# Side-chain replacements in a nanobody against an Imm33 domain-containing protein

The surface covered by the binder spans several β-strands and the adjoining helices and loops of an Imm33 domain-containing immunity protein from Actinomycetes. The binder is a 120-residue nanobody (VHH).

Target sequence: MGTFDCIPRAGGCVVSKNVINGVAPVRWMVRHEPLNPMDNGWRVFSGIDTDEFIADPHNMAVVDYNTLCDIEPACIPVFALPAGSDIQLIIDDEGRRRWFDSNSGDELLF

Starting nanobody: QVQLVESGGGMVQPGGSLRLSCAASGFTVSDSTMSWVRRAPGKGPEWVSTISEDGGIIDYADSVKGRFTISRDNAKNTLYLQMNSLKPEDTALYYCAKSEFENYKLTFYWGQGTQVTVSS

A model of the two together, with the target as the first chain:
Amino acid sequence: MGTFDCIPRAGGCVVSKNVINGVAPVRWMVRHEPLNPMDNGWRVFSGIDTDEFIADPHNMAVVDYNTLCDIEPACIPVFALPAGSDIQLIIDDEGRRRWFDSNSGDELLF
Amino acid sequence: QVQLVESGGGMVQPGGSLRLSCAASGFTVSDSTMSWVRRAPGKGPEWVSTISEDGGIIDYADSVKGRFTISRDNAKNTLYLQMNSLKPEDTALYYCAKSEFENYKLTFYWGQGTQVTVSS
């Protein structure tokens, strides 16, 4: 894991262990209301995470948001999106990362 | 109602050991997934270890595997973290956390933390 803080004092987020352990890439993120410096509200999931997997807190880990960004740099530009954001990451055949709003289907451009 | 009180922190030399305790009230520790999370100075939180409701699933961050042991005493409603072979990098405020999943939201309840300082 890298040691750079691309986003100073970004806080912690909750991430699927499938993402942390490199089993599958980030696919979907939602942001709850940030309640304190330990929890910036981001919840991060992989494309193989079932509803049952997500419902089990054992399958999730709290990490520094910058640790998430070391794993998937596409998470850097989305950090500041407001509470209530619900977005999906699509990795195309060429490895390009593209974000889409889950509700509108519109691509987010950074 | 949910209260978590961490204790057992202190100053210790590298290679030393400490046992952290987390006294819980307002819920039963064996009914919840419980975790230890730490925050080093100037850094964000880092997950350390998790123990499942039934104690059958225990997991550790790579940085602490083989050195730290999570456990609980259900009769005392208390979670523990035995920390051996401590390194300066383990210096942090250590929190006990209770996980709750309701209405598709994963919520963590935290104690105040207990300070562990590893220095020569």

Each chain is numbered sequentially, without an antibody numbering scheme. All structures and binding outcomes are computed, and none has been tested by experiment. Each design is made from the best one so far, called the working design.

## Design 1: L106I

Here L106I, in CDR3, is examined. The starting nanobody cannot be placed reliably on the target, so L106 has no assignable contacts. Predicted binding is essentially unaffected. The placement stays uncertain with isoleucine, and leucine is retained.

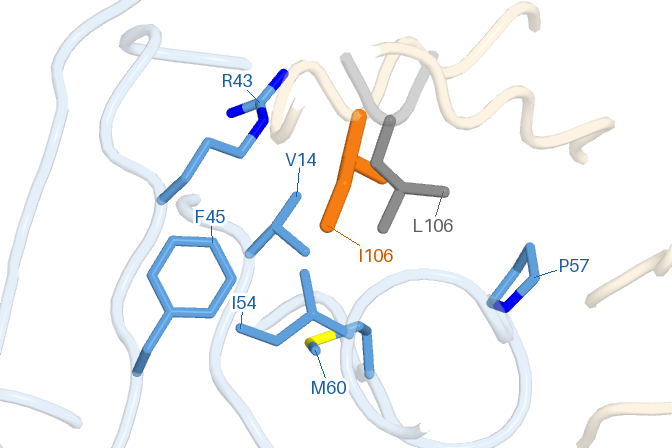
L106I near target V14, R43, F45 and M60, with the old side chain gray, the new one orange and target residues blue. The close-ups each come from a single predicted structure, whose polar contacts are dashed; the description keeps to bonds found in a majority of the models.

## Design 2: D59I/S99T

D59 in CDR2 and S99 in CDR3 likewise have no known partners. The D59I/S99T variant is predicted to bind worse and is dropped. It also lacks a dependable binding mode, leaving the decline unexplained.

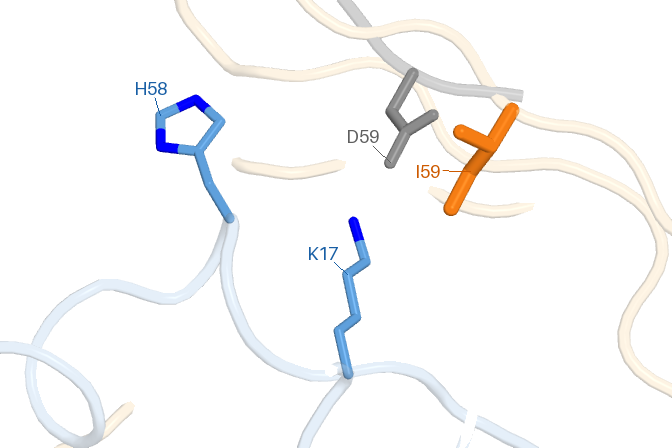
D59I beside target K17 and H58.

## Design 3: S99W

S99, still without defined contacts, is replaced alone by tryptophan. Relative to the working design, S99W strengthens the predicted association and is carried forward. The nanobody now adopts a well-defined pose, with W99 against target V14, P57 and V62. The broad indole ring probably anchors CDR3 on a nonpolar patch that serine is too small and polar to cover.

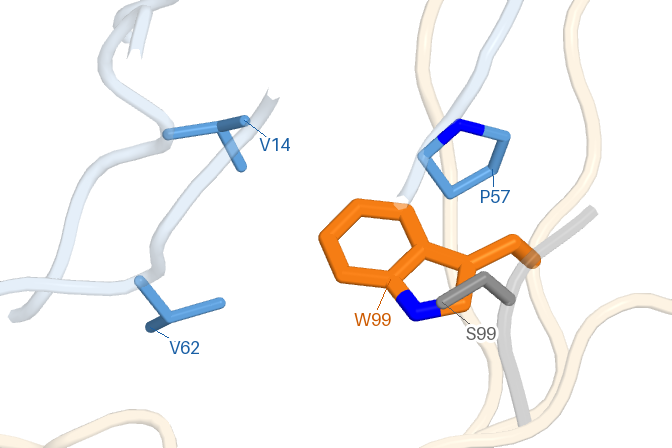
S99W with target V14, P57 and V62.

## Design 4: L106F

Here L106F is examined, at a leucine that touches target M60 and makes a backbone hydrogen bond to target R43. Modelled binding is about the same, so leucine stays. F106 keeps both interactions and adds packing against target V14, R43, I54 and P57. However, binder V37, F108 and Y109 lose contact with target V62, D39 and L35, respectively, which may cancel the gain.

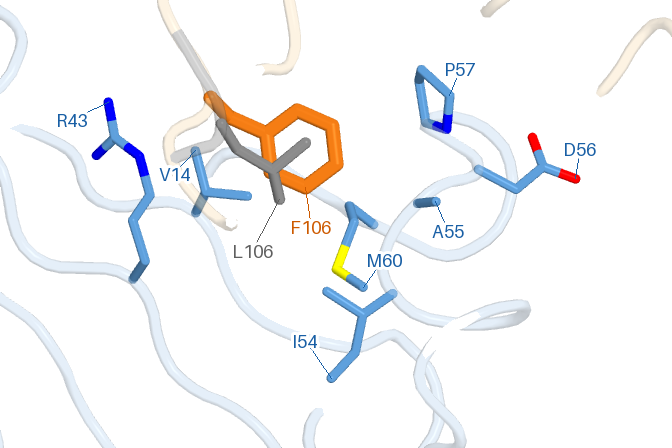
L106F among target V14, R43, I54, P57 and M60.

## Design 5: W99M

Methionine replaces the tryptophan that rests on target V14, P57 and V62. The W99M variant is dropped, as it is expected to bind less well. M99 reaches only P57, and binder W47 also parts from target V62. Hydrophobicity alone seems insufficient here, since a narrow, flexible chain does not span the patch as the ring does.

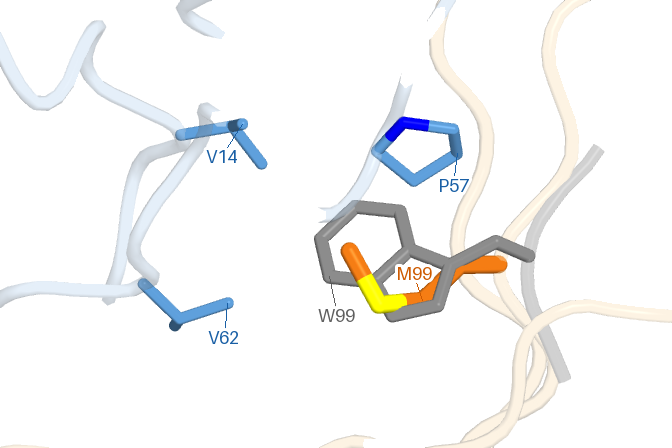
W99M with target V14, P57 and V62.

## Design 6: K105S/L106K/T107W/Y109F

Four CDR3 residues change: K105 touches target H32, L106 engages target R43 and M60, and T107 and Y109 meet target L35. Relative to the working design, the set greatly weakens the predicted association and is discarded. No reliable pose remains. Lysine at 106 may be poorly tolerated between a methionine and a positively charged arginine, though its effect is not isolated.

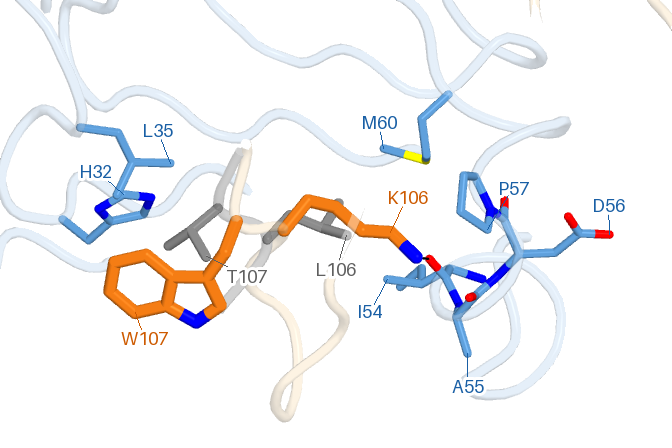
L106K and T107W near target H32, L35 and M60.

## Design 7: Y104F/F108R

Here Y104F/F108R is examined. In CDR3, Y104 lies against target D51, and F108 against target V14, D39 and V62. Predicted binding is sharply diminished, and neither replacement is kept. The nanobody no longer settles in a defined position. Burying arginine beside two valines is a plausible cause, although removal of the tyrosine hydroxyl may contribute.

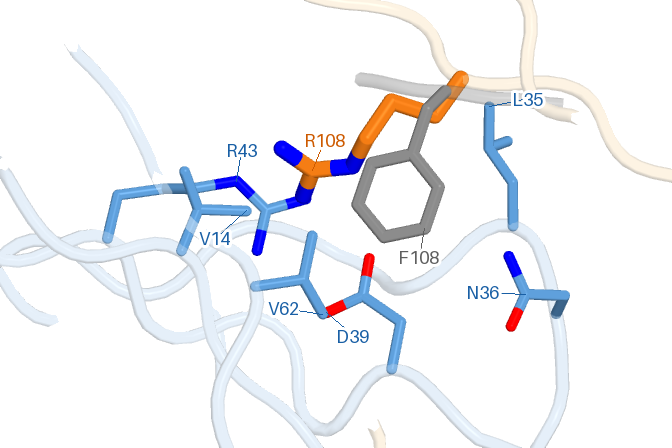
F108R, laid onto the earlier design's pose, near target V14, D39, R43 and V62.

## Design 8: W99Y/K105P/F108M

Binder W99 and F108 share target V14 and V62, while K105 touches target H32. The W99Y/K105P/F108M variant binds worse in the model and is set aside. Its pose is uncertain. Shrinking two residues on the same patch may leave it poorly covered, and proline may also constrain the loop unfavorably.

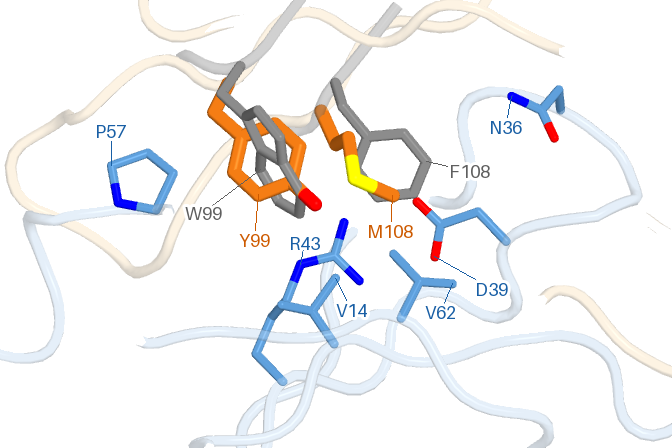
F108M and W99Y near target V14, D39, P57 and V62.

## Design 9: W99T/K105G

Threonine replaces W99, which covers target V14, P57 and V62, and glycine replaces K105 beside target H32. Relative to the working design, the computed association is far weaker, and the pair is rejected. No contacts can be assigned with confidence. The loss fits a need for a large ring at 99, although glycine could also loosen CDR3.

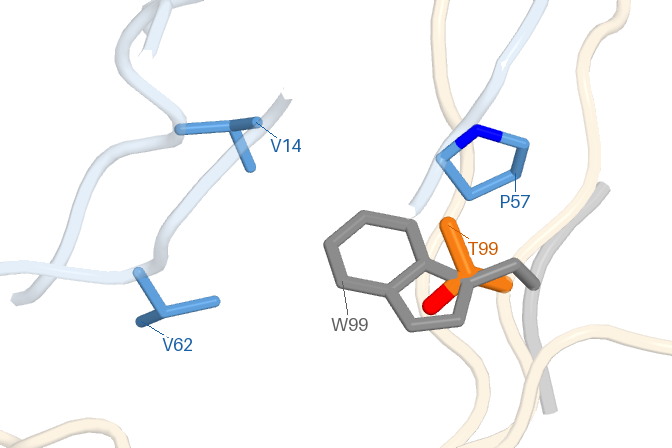
W99T with target V14, P57 and V62.

## Design 10: D54G/I58T/K105Q/L106I

Here D54G/I58T/K105Q/L106I is examined. In CDR2, D54 has no stable partner and I58 grazes target H58; in CDR3, K105 meets target H32, and L106 meets target R43 and M60. Predicted binding is little changed, and the working design stands.

I106 trades M60 for packing on target R43 and F45 and adds a backbone hydrogen bond to target H32, which Q105 only brushes. The two CDR2 positions behave as before. Gains and losses may roughly balance.

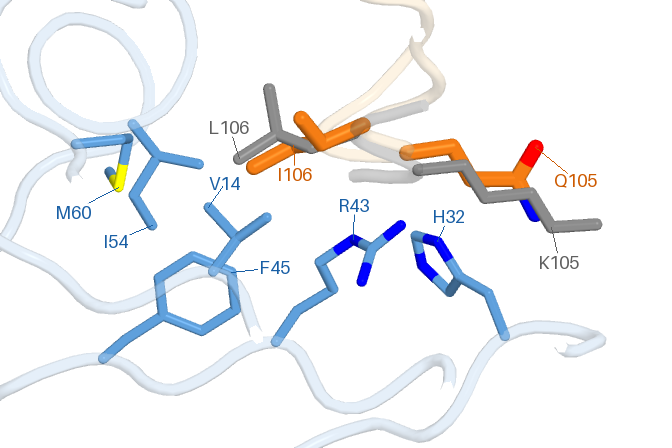
L106I and K105Q near target H32, R43, F45 and M60.

## Design 11: F101W/K105Y

In CDR3, F101 contacts target I54 and A55, and K105 contacts target H32. The F101W/K105Y variant is predicted to bind better and becomes the working design. W101 retains only A55, Y105 lies against H32, and binder L106 gains target P57. Tyrosine may offer the histidine ring a better packing face than lysine does, but the two replacements cannot be credited separately.

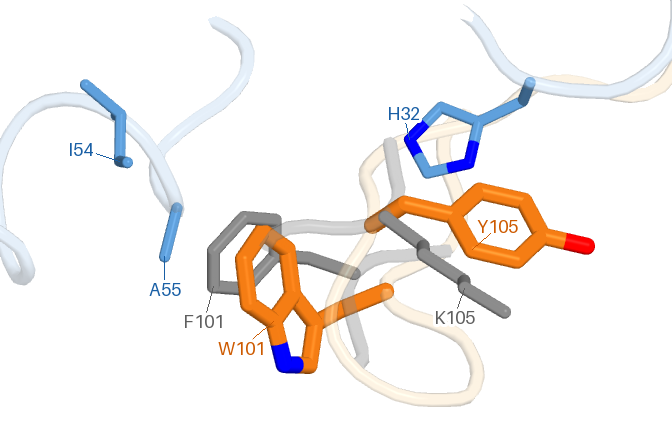
F101W and K105Y with target H32, I54 and A55.

## Design 12: L106I

L106 now rests on target P57 and M60, with its backbone bonded to target R43. Relative to the working design, L106I weakens the modelled association and is not adopted. I106 adds a backbone hydrogen bond to target H32 but leaves P57 and M60 for target F45. In this background, the β-branched side chain apparently gives up more than it recovers.

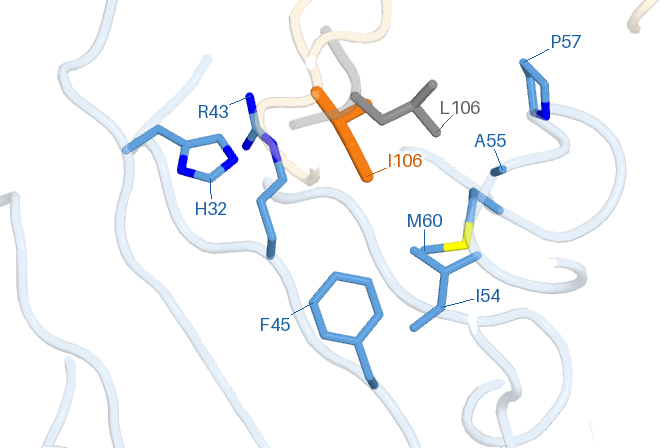
L106I among target H32, R43, F45, P57 and M60.

## Design 13: T33A/I57K/L106I/F108L

Here T33A/I57K/L106I/F108L is examined. T33 in CDR1 touches target P57, and I57 in CDR2 touches target H58. L106 engages target R43, P57 and M60, and F108 covers target V14, M38, D39 and V62. Predicted binding is enhanced, and all four replacements are carried forward.

A33 keeps its contact, while K57 adds a salt bridge to target D56 and a backbone hydrogen bond to target H58. I106 again shifts to target F45, and L108 retains only V14. Binder D59 exchanges a salt bridge with target K17 for a hydrogen bond to target H58, and W99 extends to target M60. The new polar bonds and the coverage of M60 may explain why isoleucine is now accommodated at 106.

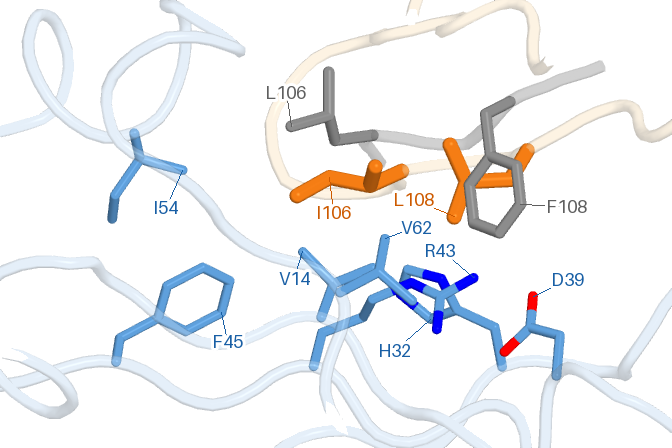
L106I and F108L near target V14, H32, R43, F45 and V62.

## Design 14: S52K

S52 in CDR2 touches target H58 and forms a backbone hydrogen bond with it. The S52K variant is dropped for poorer predicted binding. K52 loses that bond and pairs with target D56, while binder K57 loses its own bridge to that residue. The two lysines appear to compete for one carboxylate, so the added charge brings no additional pairing.

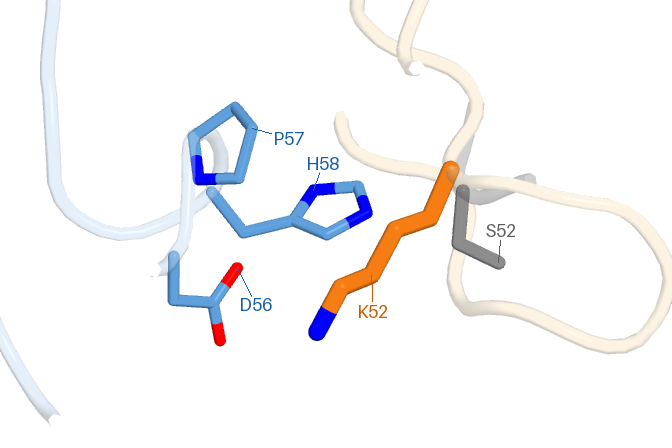
S52K beside target D56, P57 and H58.

## Design 15: K57H/Y104I

K57 engages target D56 and H58, and Y104 lies against target W28, D51 and I54, hydrogen bonding to D51. Relative to the working design, K57H/Y104I weakens the predicted association and is discarded. H57 holds on to target H58 but forms no salt bridge. I104 touches target W28 and V30 and makes a backbone hydrogen bond to target H32, leaving D51 and I54. Losing either aspartate interaction could account for the decline.

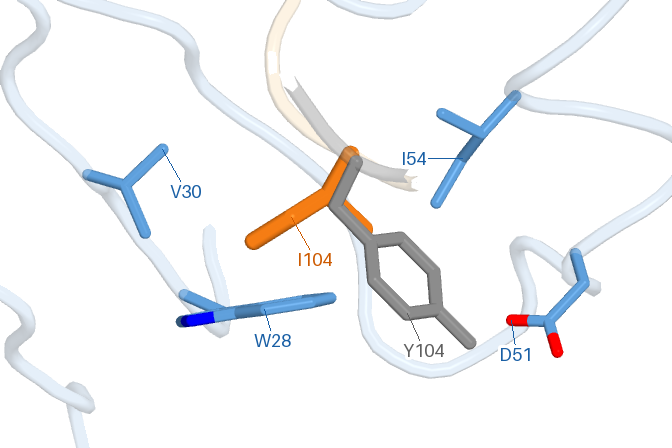
Y104I with target W28, V30, D51 and I54.

## Design 16: D54G/W101F/L108M

Here D54G/W101F/L108M is examined. Binder D54 has no lasting contact, W101 touches target I54 and A55, and L108 touches target V14. Computed binding is largely unaffected, so the working design remains. F101 adds target P57 and M108 adds target V62, but the K57 salt bridge disappears and Y104 exchanges target D51 for V30 and F45. Extra nonpolar packing may offset the lost polar bonds.

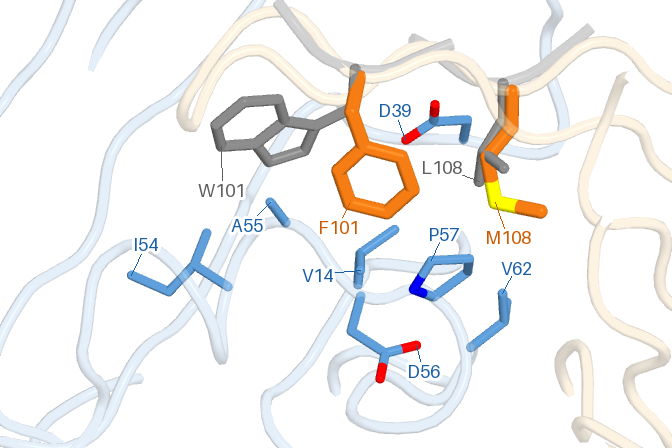
W101F and L108M near target V14, I54, A55, P57 and V62.

## Design 17: W101R/I106D/L108W

All three original residues make nonpolar contacts: W101 with target I54 and A55, I106 with target F45, and L108 with target V14. The W101R/I106D/L108W variant is expected to bind far worse and is rejected. R101 loses I54, and D106 keeps the backbone hydrogen bonds but loses F45, while W108 adds target V62. Charged groups at hydrophobic sites probably shed water without adequate compensation.

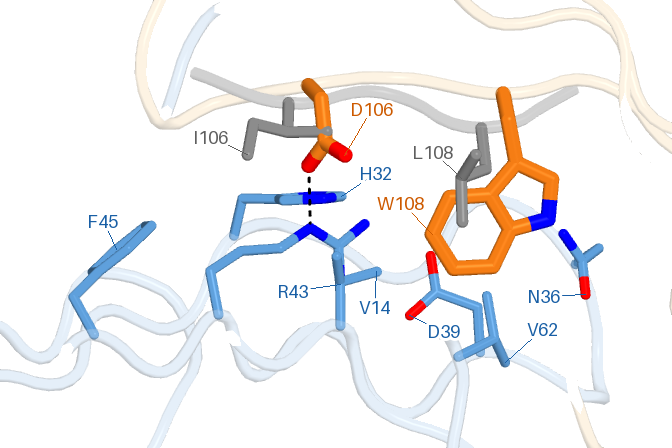
L108W and I106D near target V14, H32, R43, F45 and V62.

## Design 18: I58P/D59E/W101R/Y104F

Binder I58 skims target H58, and D59 hydrogen bonds to it. W101 covers target I54 and A55, and Y104 bonds to target D51. Relative to the working design, these four replacements weaken the modelled association and are not kept.

E59 gains a salt bridge with target K17, but R101 loses I54 and F104 cannot hydrogen bond to D51. Binder positions 52 and 59 lose their hydrogen bonds to target H58, and K57 loses its salt bridge. Proline may distort CDR2, although no single cause is isolated.

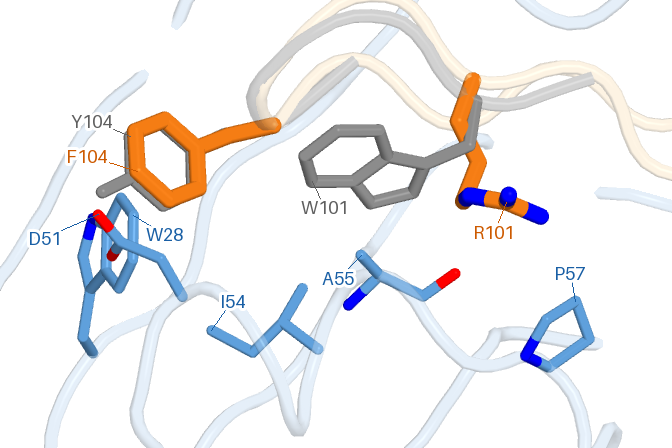
Y104F and W101R near target W28, D51, I54 and A55.

## Design 19: E53G/G55D/N103G

Here E53G/G55D/N103G is examined, at two CDR2 positions and one CDR3 position with no persistent target contact. Predicted binding is enhanced, and the set is retained.

The new residues make no steady contact either. Elsewhere, framework P45 gains target G11 and D64, and binder T50 gains target P57. Binder W47 leaves target V62, and the S52 backbone bond and K57 salt bridge are lost. Altered loop flexibility might reseat the nanobody, but the contacts do not clearly explain the gain.

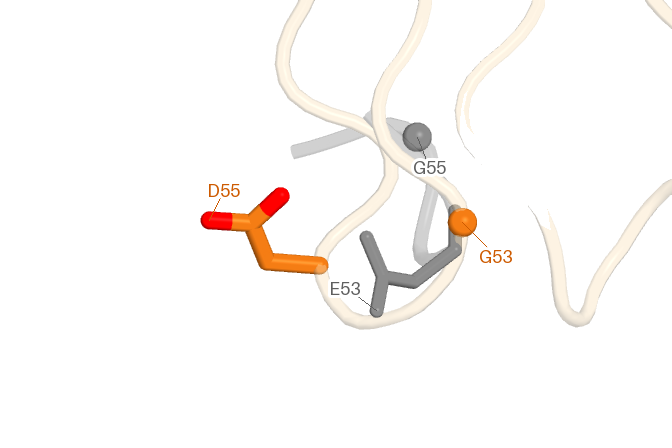
E53G and G55D, with no target residue close enough to be drawn.

## The final design and the preferences of the target

Design 19 is the best overall and carries T33A/E53G/G55D/I57K/S99W/F101W/N103G/K105Y/L106I/F108L. It is predicted to bind far better than the starting nanobody, through a confidently modelled interface.

Final sequence: QVQLVESGGGMVQPGGSLRLSCAASGFTVSDSAMSWVRRAPGKGPEWVSTISGDDGKIDYADSVKGRFTISRDNAKNTLYLQMNSLKPEDTALYYCAKWEWEGYYITLYWGQGTQVTVSS

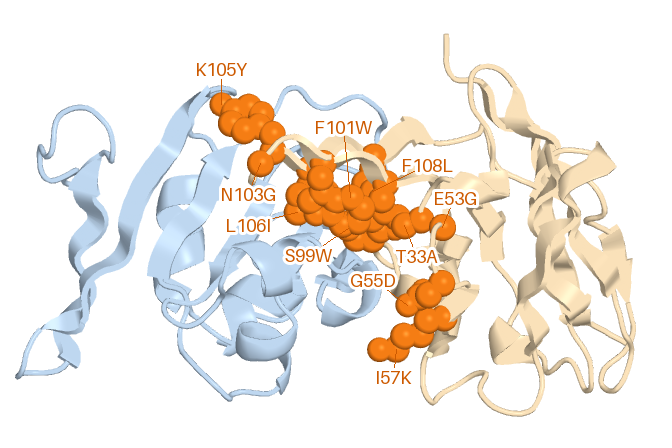
The final complex, with the target pale blue, the binder pale orange and side chains that differ from the start as orange spheres.

The predictions most clearly favor tryptophan at binder position 99, which finally covers target V14, M60 and V62. It is the only replacement shown to help on its own. Around it, the favored designs carry aromatic rings at 101, near target I54, A55 and P57; at 104, on target W28; and at 105, on target H32. Hydrophobic side chains suit 106 and 108, against target F45 and V14, while 106 also makes backbone hydrogen bonds to target H32 and R43. The choice between leucine and isoleucine there appears to depend on the surrounding sequence.

CDR2 supplies a polar rim, with S52, K57 and D59 gathered around target H58 and D59 paired with target K17. The salt bridge to target D56 appears dispensable. Framework V37, R39, P45, Y95 and W110 surround target M38, although none was varied.

The predictions disfavor a smaller residue at 99 and a second lysine at 52. Charges at 101, 106 or 108 and prolines at 58 or 105 also seem best avoided, with the caution that each was tested only alongside other replacements.